The target was the peptidase S24/S26A/S26B/S26C domain-containing protein from Stenotrophomonas.

Target sequence: MGDVCMSTQPHPQIQSYPSPVLMPPPNGQAYVLVRDNLNAPTFEIGDVLQVDLSVVRCRWDGVYVIELNGRQIVRRVQVRPGKNGRPSFYVFTTSNRDLGFFVELDDLIVLGEVKTVCCVRSVS

Starting minibinder sequence: GPKAVKVIDRTEKDGKVTLLIEMPDPNDPDALLQLLVNIKASEKQADELVKKINKAKSITEVIRAVQEVIKSN

Co-folded model of the target and the binder:
Amino acid sequence: MGDVCMSTQPHPQIQSYPSPVLMPPPNGQAYVLVRDNLNAPTFEIGDVLQVDLSVVRCRWDGVYVIELNGRQIVRRVQVRPGKNGRPSFYVFTTSNRDLGFFVELDDLIVLGEVKTVCCVRSVS
Amino acid sequence: GPKAVKVIDRTEKDGKVTLLIEMPDPNDPDALLQLLVNIKASEKQADELVKKINKAKSITEVIRAVQEVIKSN
């Protein structure tokens, strides 16, 4: 299965919802619309993320959908050594590694792993 | 209320269900977000999942409900 965002850019007046013009996401995955610039330029408003919902823990460095303060956000997460043989995690936006923070294993709420970004570009 | 989480489209093909899920944007109460998910599920699992999603109060509850079906298959 190839990239699912081969369509034209969604119209600006549409509520910025994904437009699945080709195919549903792969099994166990979801399409999620990028709605902010916190991860620009890696992910820009209007991009569609392909998220593997089967991933419920951070077992390797990657980009994840996590819950923080009741919000679902997209962050890079790096596995780091923790206390008592347990991992800790360094969480940062894709735009700024230096302003990240550490989260303990029991406090990290992983909702899925970002596998693919579908970038939408205006051609007119 | 009128801005509740709900499944707005359901399609079944080849032992999988595709759900289009509409939910309030926590950062903009006048906006709706959509989540398009595709998972292996029996008709019974899909029926139960849709009921659970329609009662969910957050995006996290929706995702956790979906993850339970993924884990079961």

All structures and binding effects here are model predictions, not experimental findings.

Round 1 tested N38D, and the binder's predicted hold on the target was far weaker. In binder strand 3, N38 had rested on target P24 and P25, hydrogen-bonded to the P25 backbone, and paired backbones with G28 and Q29. The variant could not be placed reliably. A negative charge probably suited these prolines and backbone carbonyls poorly.

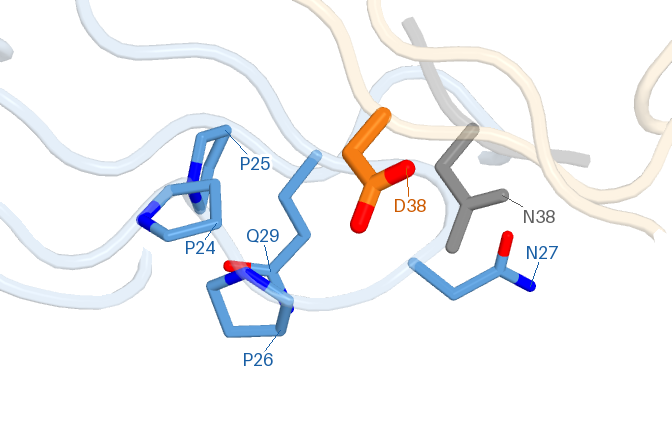
N38D, with the old side chain gray, the new one orange, and target P24, P25, P26, N27 and Q29 blue. Here and below, any dashes link polar atoms that lie close in one sampled model; the description keeps to bonds found in a majority of the models.

Round 2 tried Q34E/K40E, and affinity was estimated to be higher than the baseline's. The binder shifted, with position 34 leaving target Y17 to graze S16 and Y31, while position 40 kept its backbone hydrogen bond to target N27. The contacts did not single out either strand 3 edit, and both entered the baseline.

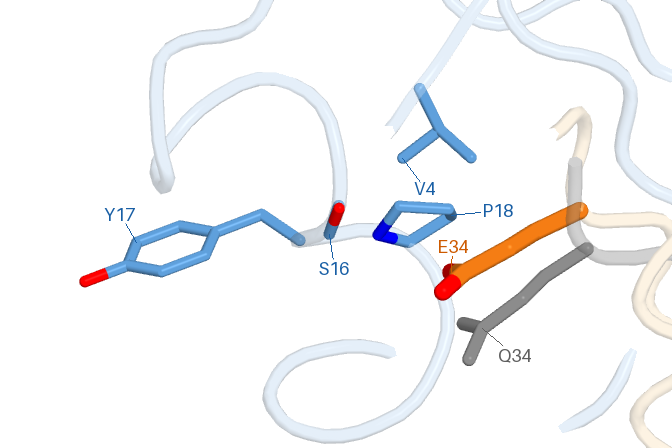
Q34E beside target S16, Y17 and P18.

In round 3, the I59Y complex was predicted to bind less tightly than the baseline. This helix 2 position still touched target Q72, but binder Q67 lost its hydrogen bond to the target L111 backbone. The larger ring may have disturbed the helix's seating.

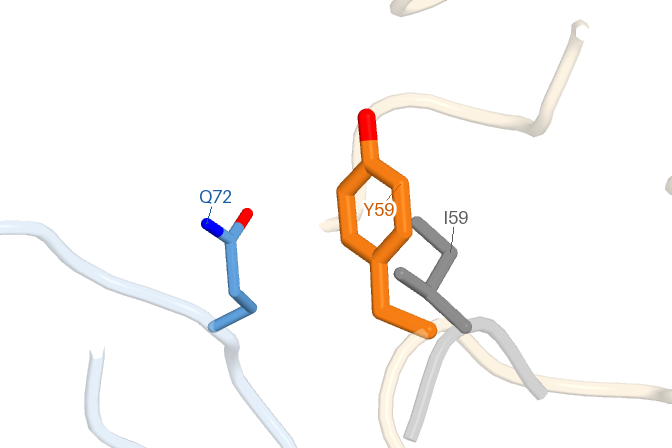
I59Y beside target Q72.

Judged against the baseline, L36M in round 4 diminished predicted binding. Both strand 3 residues lay against target P25 and Y31 and paired with the Y31 backbone. These contacts did not explain the loss, though branched leucine may have fitted better than flexible methionine.

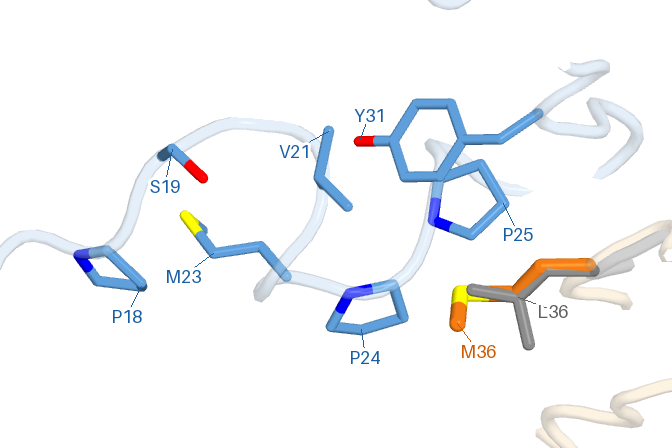
L36M among target residues including P24, P25 and Y31.

Round 5 brought I63T, which bound far worse in the model. The helix 2 residue still met target L111, but the binder moved and its R64 lost a hydrogen bond to the target V110 backbone. Smaller, polar threonine was probably a poor partner for that leucine.

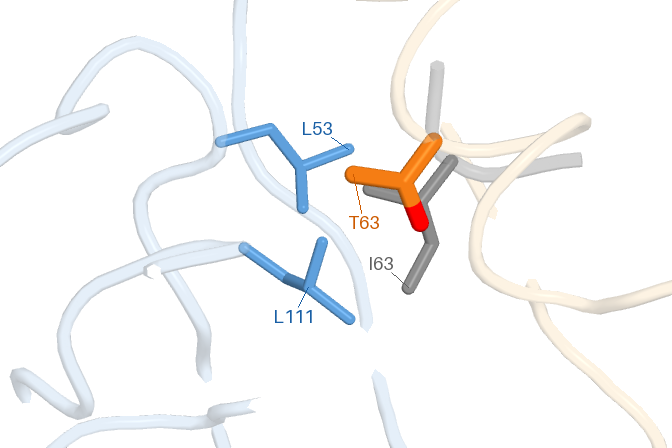
I63T with target L53 and L111.

With L33W in round 6, the binder's modelled hold was essentially unchanged. The loop leucine had only brushed target R35, and tryptophan only brushed Q72, so the large ring apparently found little to bury. The edit was not kept.

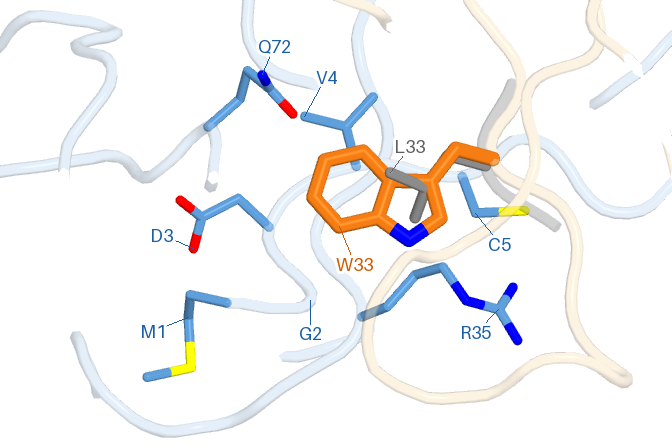
L33W near target R35, Q72 and the target's N-terminal residues.

Round 7 tested N38F, with affinity estimated far below the baseline's. No dependable bound arrangement emerged. The space asparagine had occupied beside target P24 and P25 was probably too tight for a phenyl ring while the backbones stayed paired.

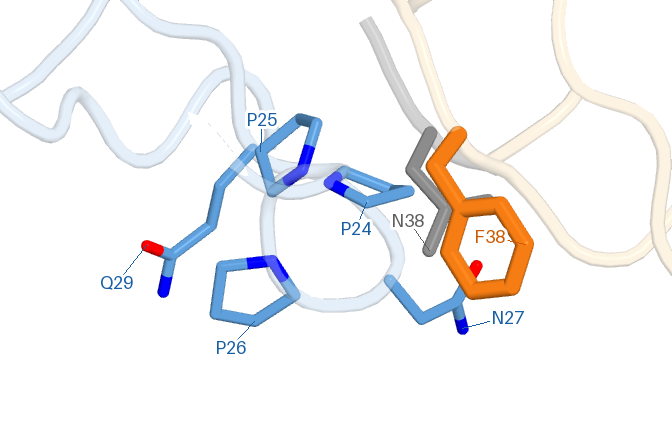
N38F with target P24, P25, P26, N27 and Q29.

In round 8, the D28K/N38W complex was computed to bind far less tightly than the baseline, and its geometry was uncertain. Binder loop residue D28 had made no lasting target contact. Crowding of the target prolines by tryptophan would fit round 7, although the charge reversal could also have contributed.

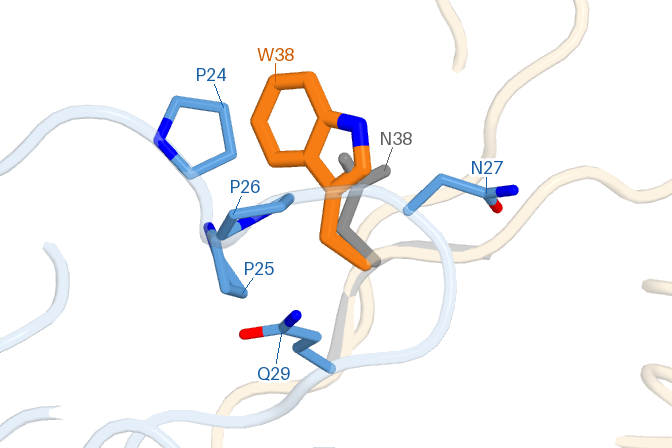
N38W, laid onto the earlier design's pose, with target P24 to N27 and Q29.

Relative to the baseline, L33F/V37Y in round 9 greatly diminished predicted binding. Binder F33 reached target V32, and Y37 in strand 3 added target L53 to its A30 contact. However, the binder shifted, separating its L35, N38 and T60 from target A30, P24 and L111, respectively. The added bulk seemed to displace existing packing.

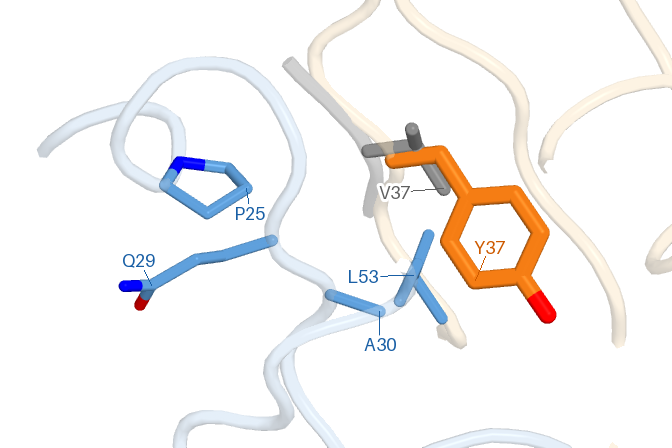
V37Y with target P25, Q29, A30 and L53.

Round 10 brought D9E/N38G, which bound far better in the model and became the baseline. Position 9 in strand 1 had no stable target contact before or after. G38 gave up asparagine's proline contacts but stayed paired with target G28 and Q29. The binder resettled, bringing its L20 onto target P24 and P25 and its L32 onto R71, while losing some packing on target A30, Y31 and L111. Removing the side chain plausibly allowed a closer fit, though N38G was never tested alone.

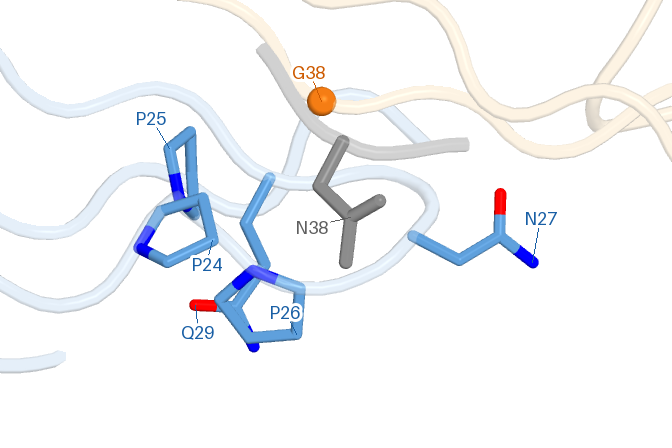
N38G with target P24, P25, P26, N27 and Q29.

With V7K in round 11, the predicted hold was stronger, and the edit was carried forward. Neither residue at this strand 1 position steadily touched the target. Binder T60 regained contact with target L111, but any link was indirect and the gain remained unexplained.

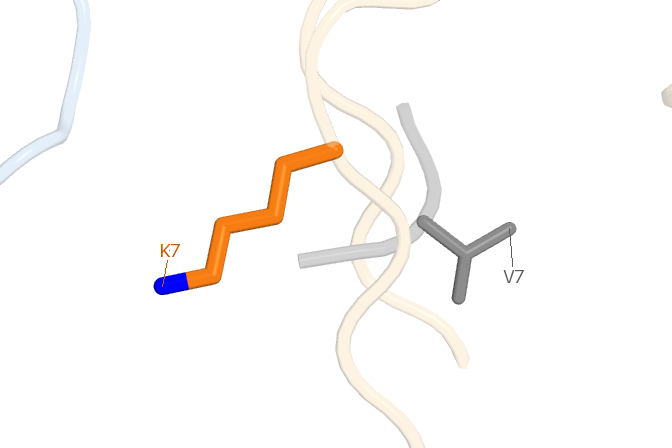
V7K, with no target residue close enough to draw.

Round 12 tried K16R/E40K, and estimated affinity fell far below the baseline's. R16 in strand 2 skimmed target N27, while K40 retained glutamate's contacts with it. The binder moved, its L20 leaving target P24 and its D30 and L32 leaving R71. The charge reversal may have favored this rearrangement, but its effect could not be separated from K16R.

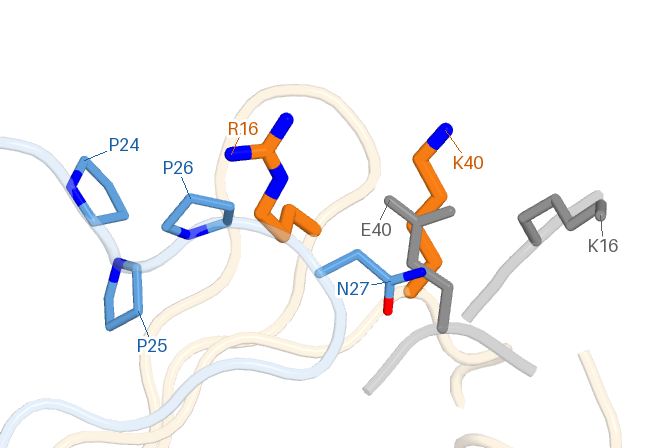
E40K and K16R with target P24 to N27.

In round 13, the L20M complex was predicted to bind about as tightly as the baseline, which was retained. Methionine in strand 2 touched target P25 as well as leucine's partner P24. Either hydrophobic side chain seemed adequate against these proline rings.

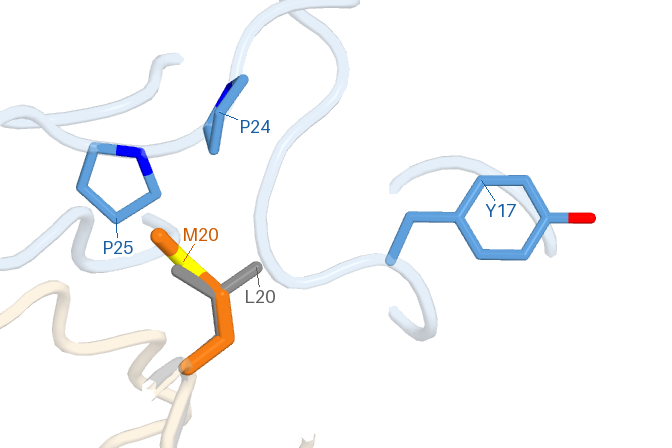
L20M with target Y17, P24 and P25.

Judged against the baseline, L36G/I59T in round 14 sharply reduced computed binding. G36 kept its backbone bond to target Y31 but lost P25, while T59 still touched target Q72. The binder shifted, and its D30 lost both a salt bridge and a backbone hydrogen bond to target R71. Losing leucine's hydrophobic bulk was a plausible cause, with I59T possibly adding to it.

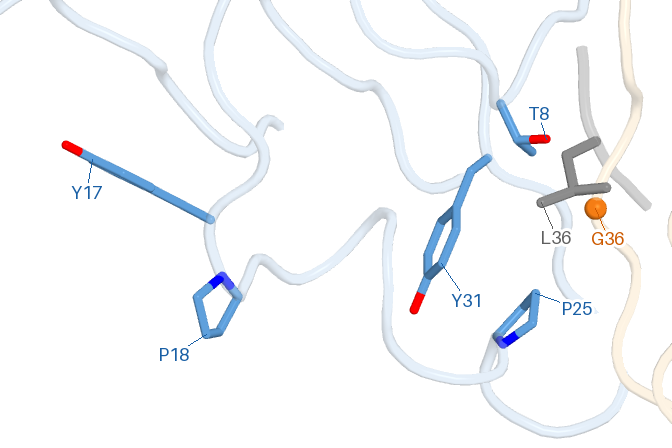
L36G with target Y17, P18, P25 and Y31.

Round 15 brought E34T/L35N, which bound far worse in the model. Binder E34 had packed and paired backbones with target L33 and formed a salt bridge with R35, while binder L35 had covered target V32. Afterwards, T34 merely grazed target Y31, and N35 paired with its backbone. Binder D25 picked up the R35 salt bridge, but D30 and L32 left target R71. Together, the edits appeared to alter the strand's alignment.

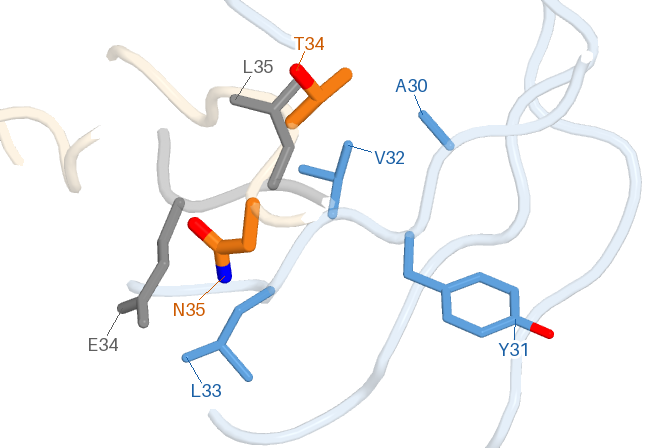
E34T/L35N, with the old binder laid onto the new pose, beside target A30 to L33.

With L33M/E40Q in round 16, the expected hold was about the same, and neither edit was kept. Binder L33 had by now nestled against target V32, Q72, I73 and V74, and methionine exchanged V74 for V65. Q40 preserved the contacts with target N27, although binder D30 lost its bonds to R71. A negative charge at position 40 therefore seemed dispensable, at least alongside M33.

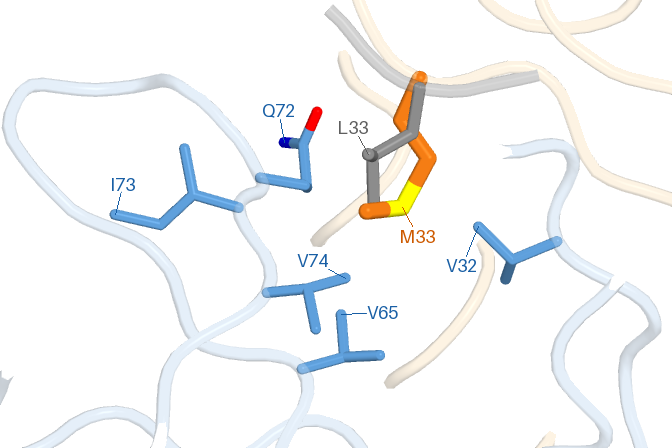
L33M with target V32, V65, Q72, I73 and V74.

Round 17 tested E34D/I59T, with affinity estimated to be lower than the baseline's. D34 kept the backbone bond to target L33 and the salt bridge to R35, but its packing moved from L33 to R35. T59 remained against target Q72. Aspartate's shorter reach, threonine's smaller nonpolar surface, or both could have been responsible.

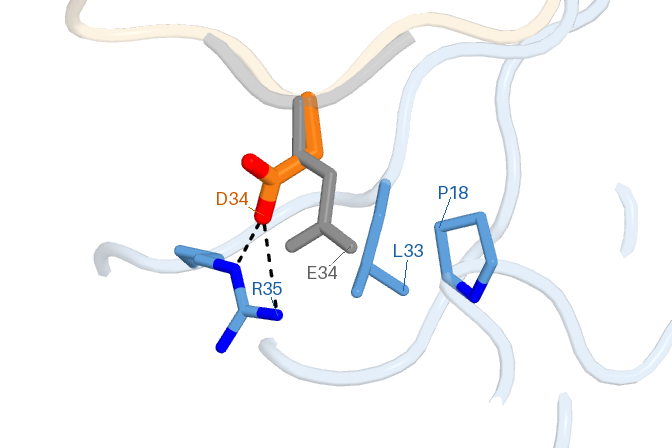
E34D with target P18, L33 and R35.

The best design was the round 11 baseline, carrying V7K/D9E/Q34E/N38G/K40E. It had a confidently modelled interface and was predicted to bind far better than the start.

Final sequence: GPKAVKKIERTEKDGKVTLLIEMPDPNDPDALLELLVGIEASEKQADELVKKINKAKSITEVIRAVQEVIKSN

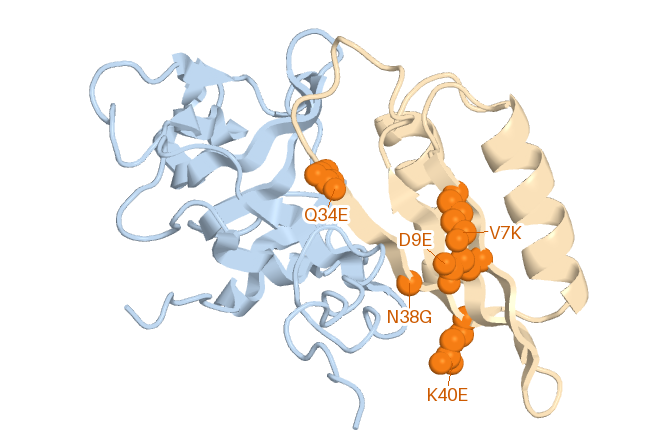
The final complex, with the target pale blue, the binder pale orange, and side chains that differ from the start as orange spheres.

Overall, the predictions favored a binder whose strand 3 paired with the target backbone at G28, Q29, Y31 and L33. Along that strand, they favored glutamate at 34 to reach target R35, leucines at 35 and 36 to cover V32 and P25, compact valine at 37, glycine at 38, and glutamate or glutamine at 40. Leucine or methionine served at binder positions 20 and 33, and lysine was preferred to valine at 7, off the interface.

On helix 2, the predictions favored isoleucines at 59 and 63, against target Q72 and L111. Binder T60, R64 and Q67 supplied hydrogen bonds and I70 added packing, though none was varied. The clearest things to avoid were an acidic or aromatic residue at 38, threonine at 63, tyrosine at 59 and methionine at 36. Tyrosine at 37, lysine at 40 and the substitutions T34, D34, N35 and G36 were disfavored too, but were seen only in paired edits.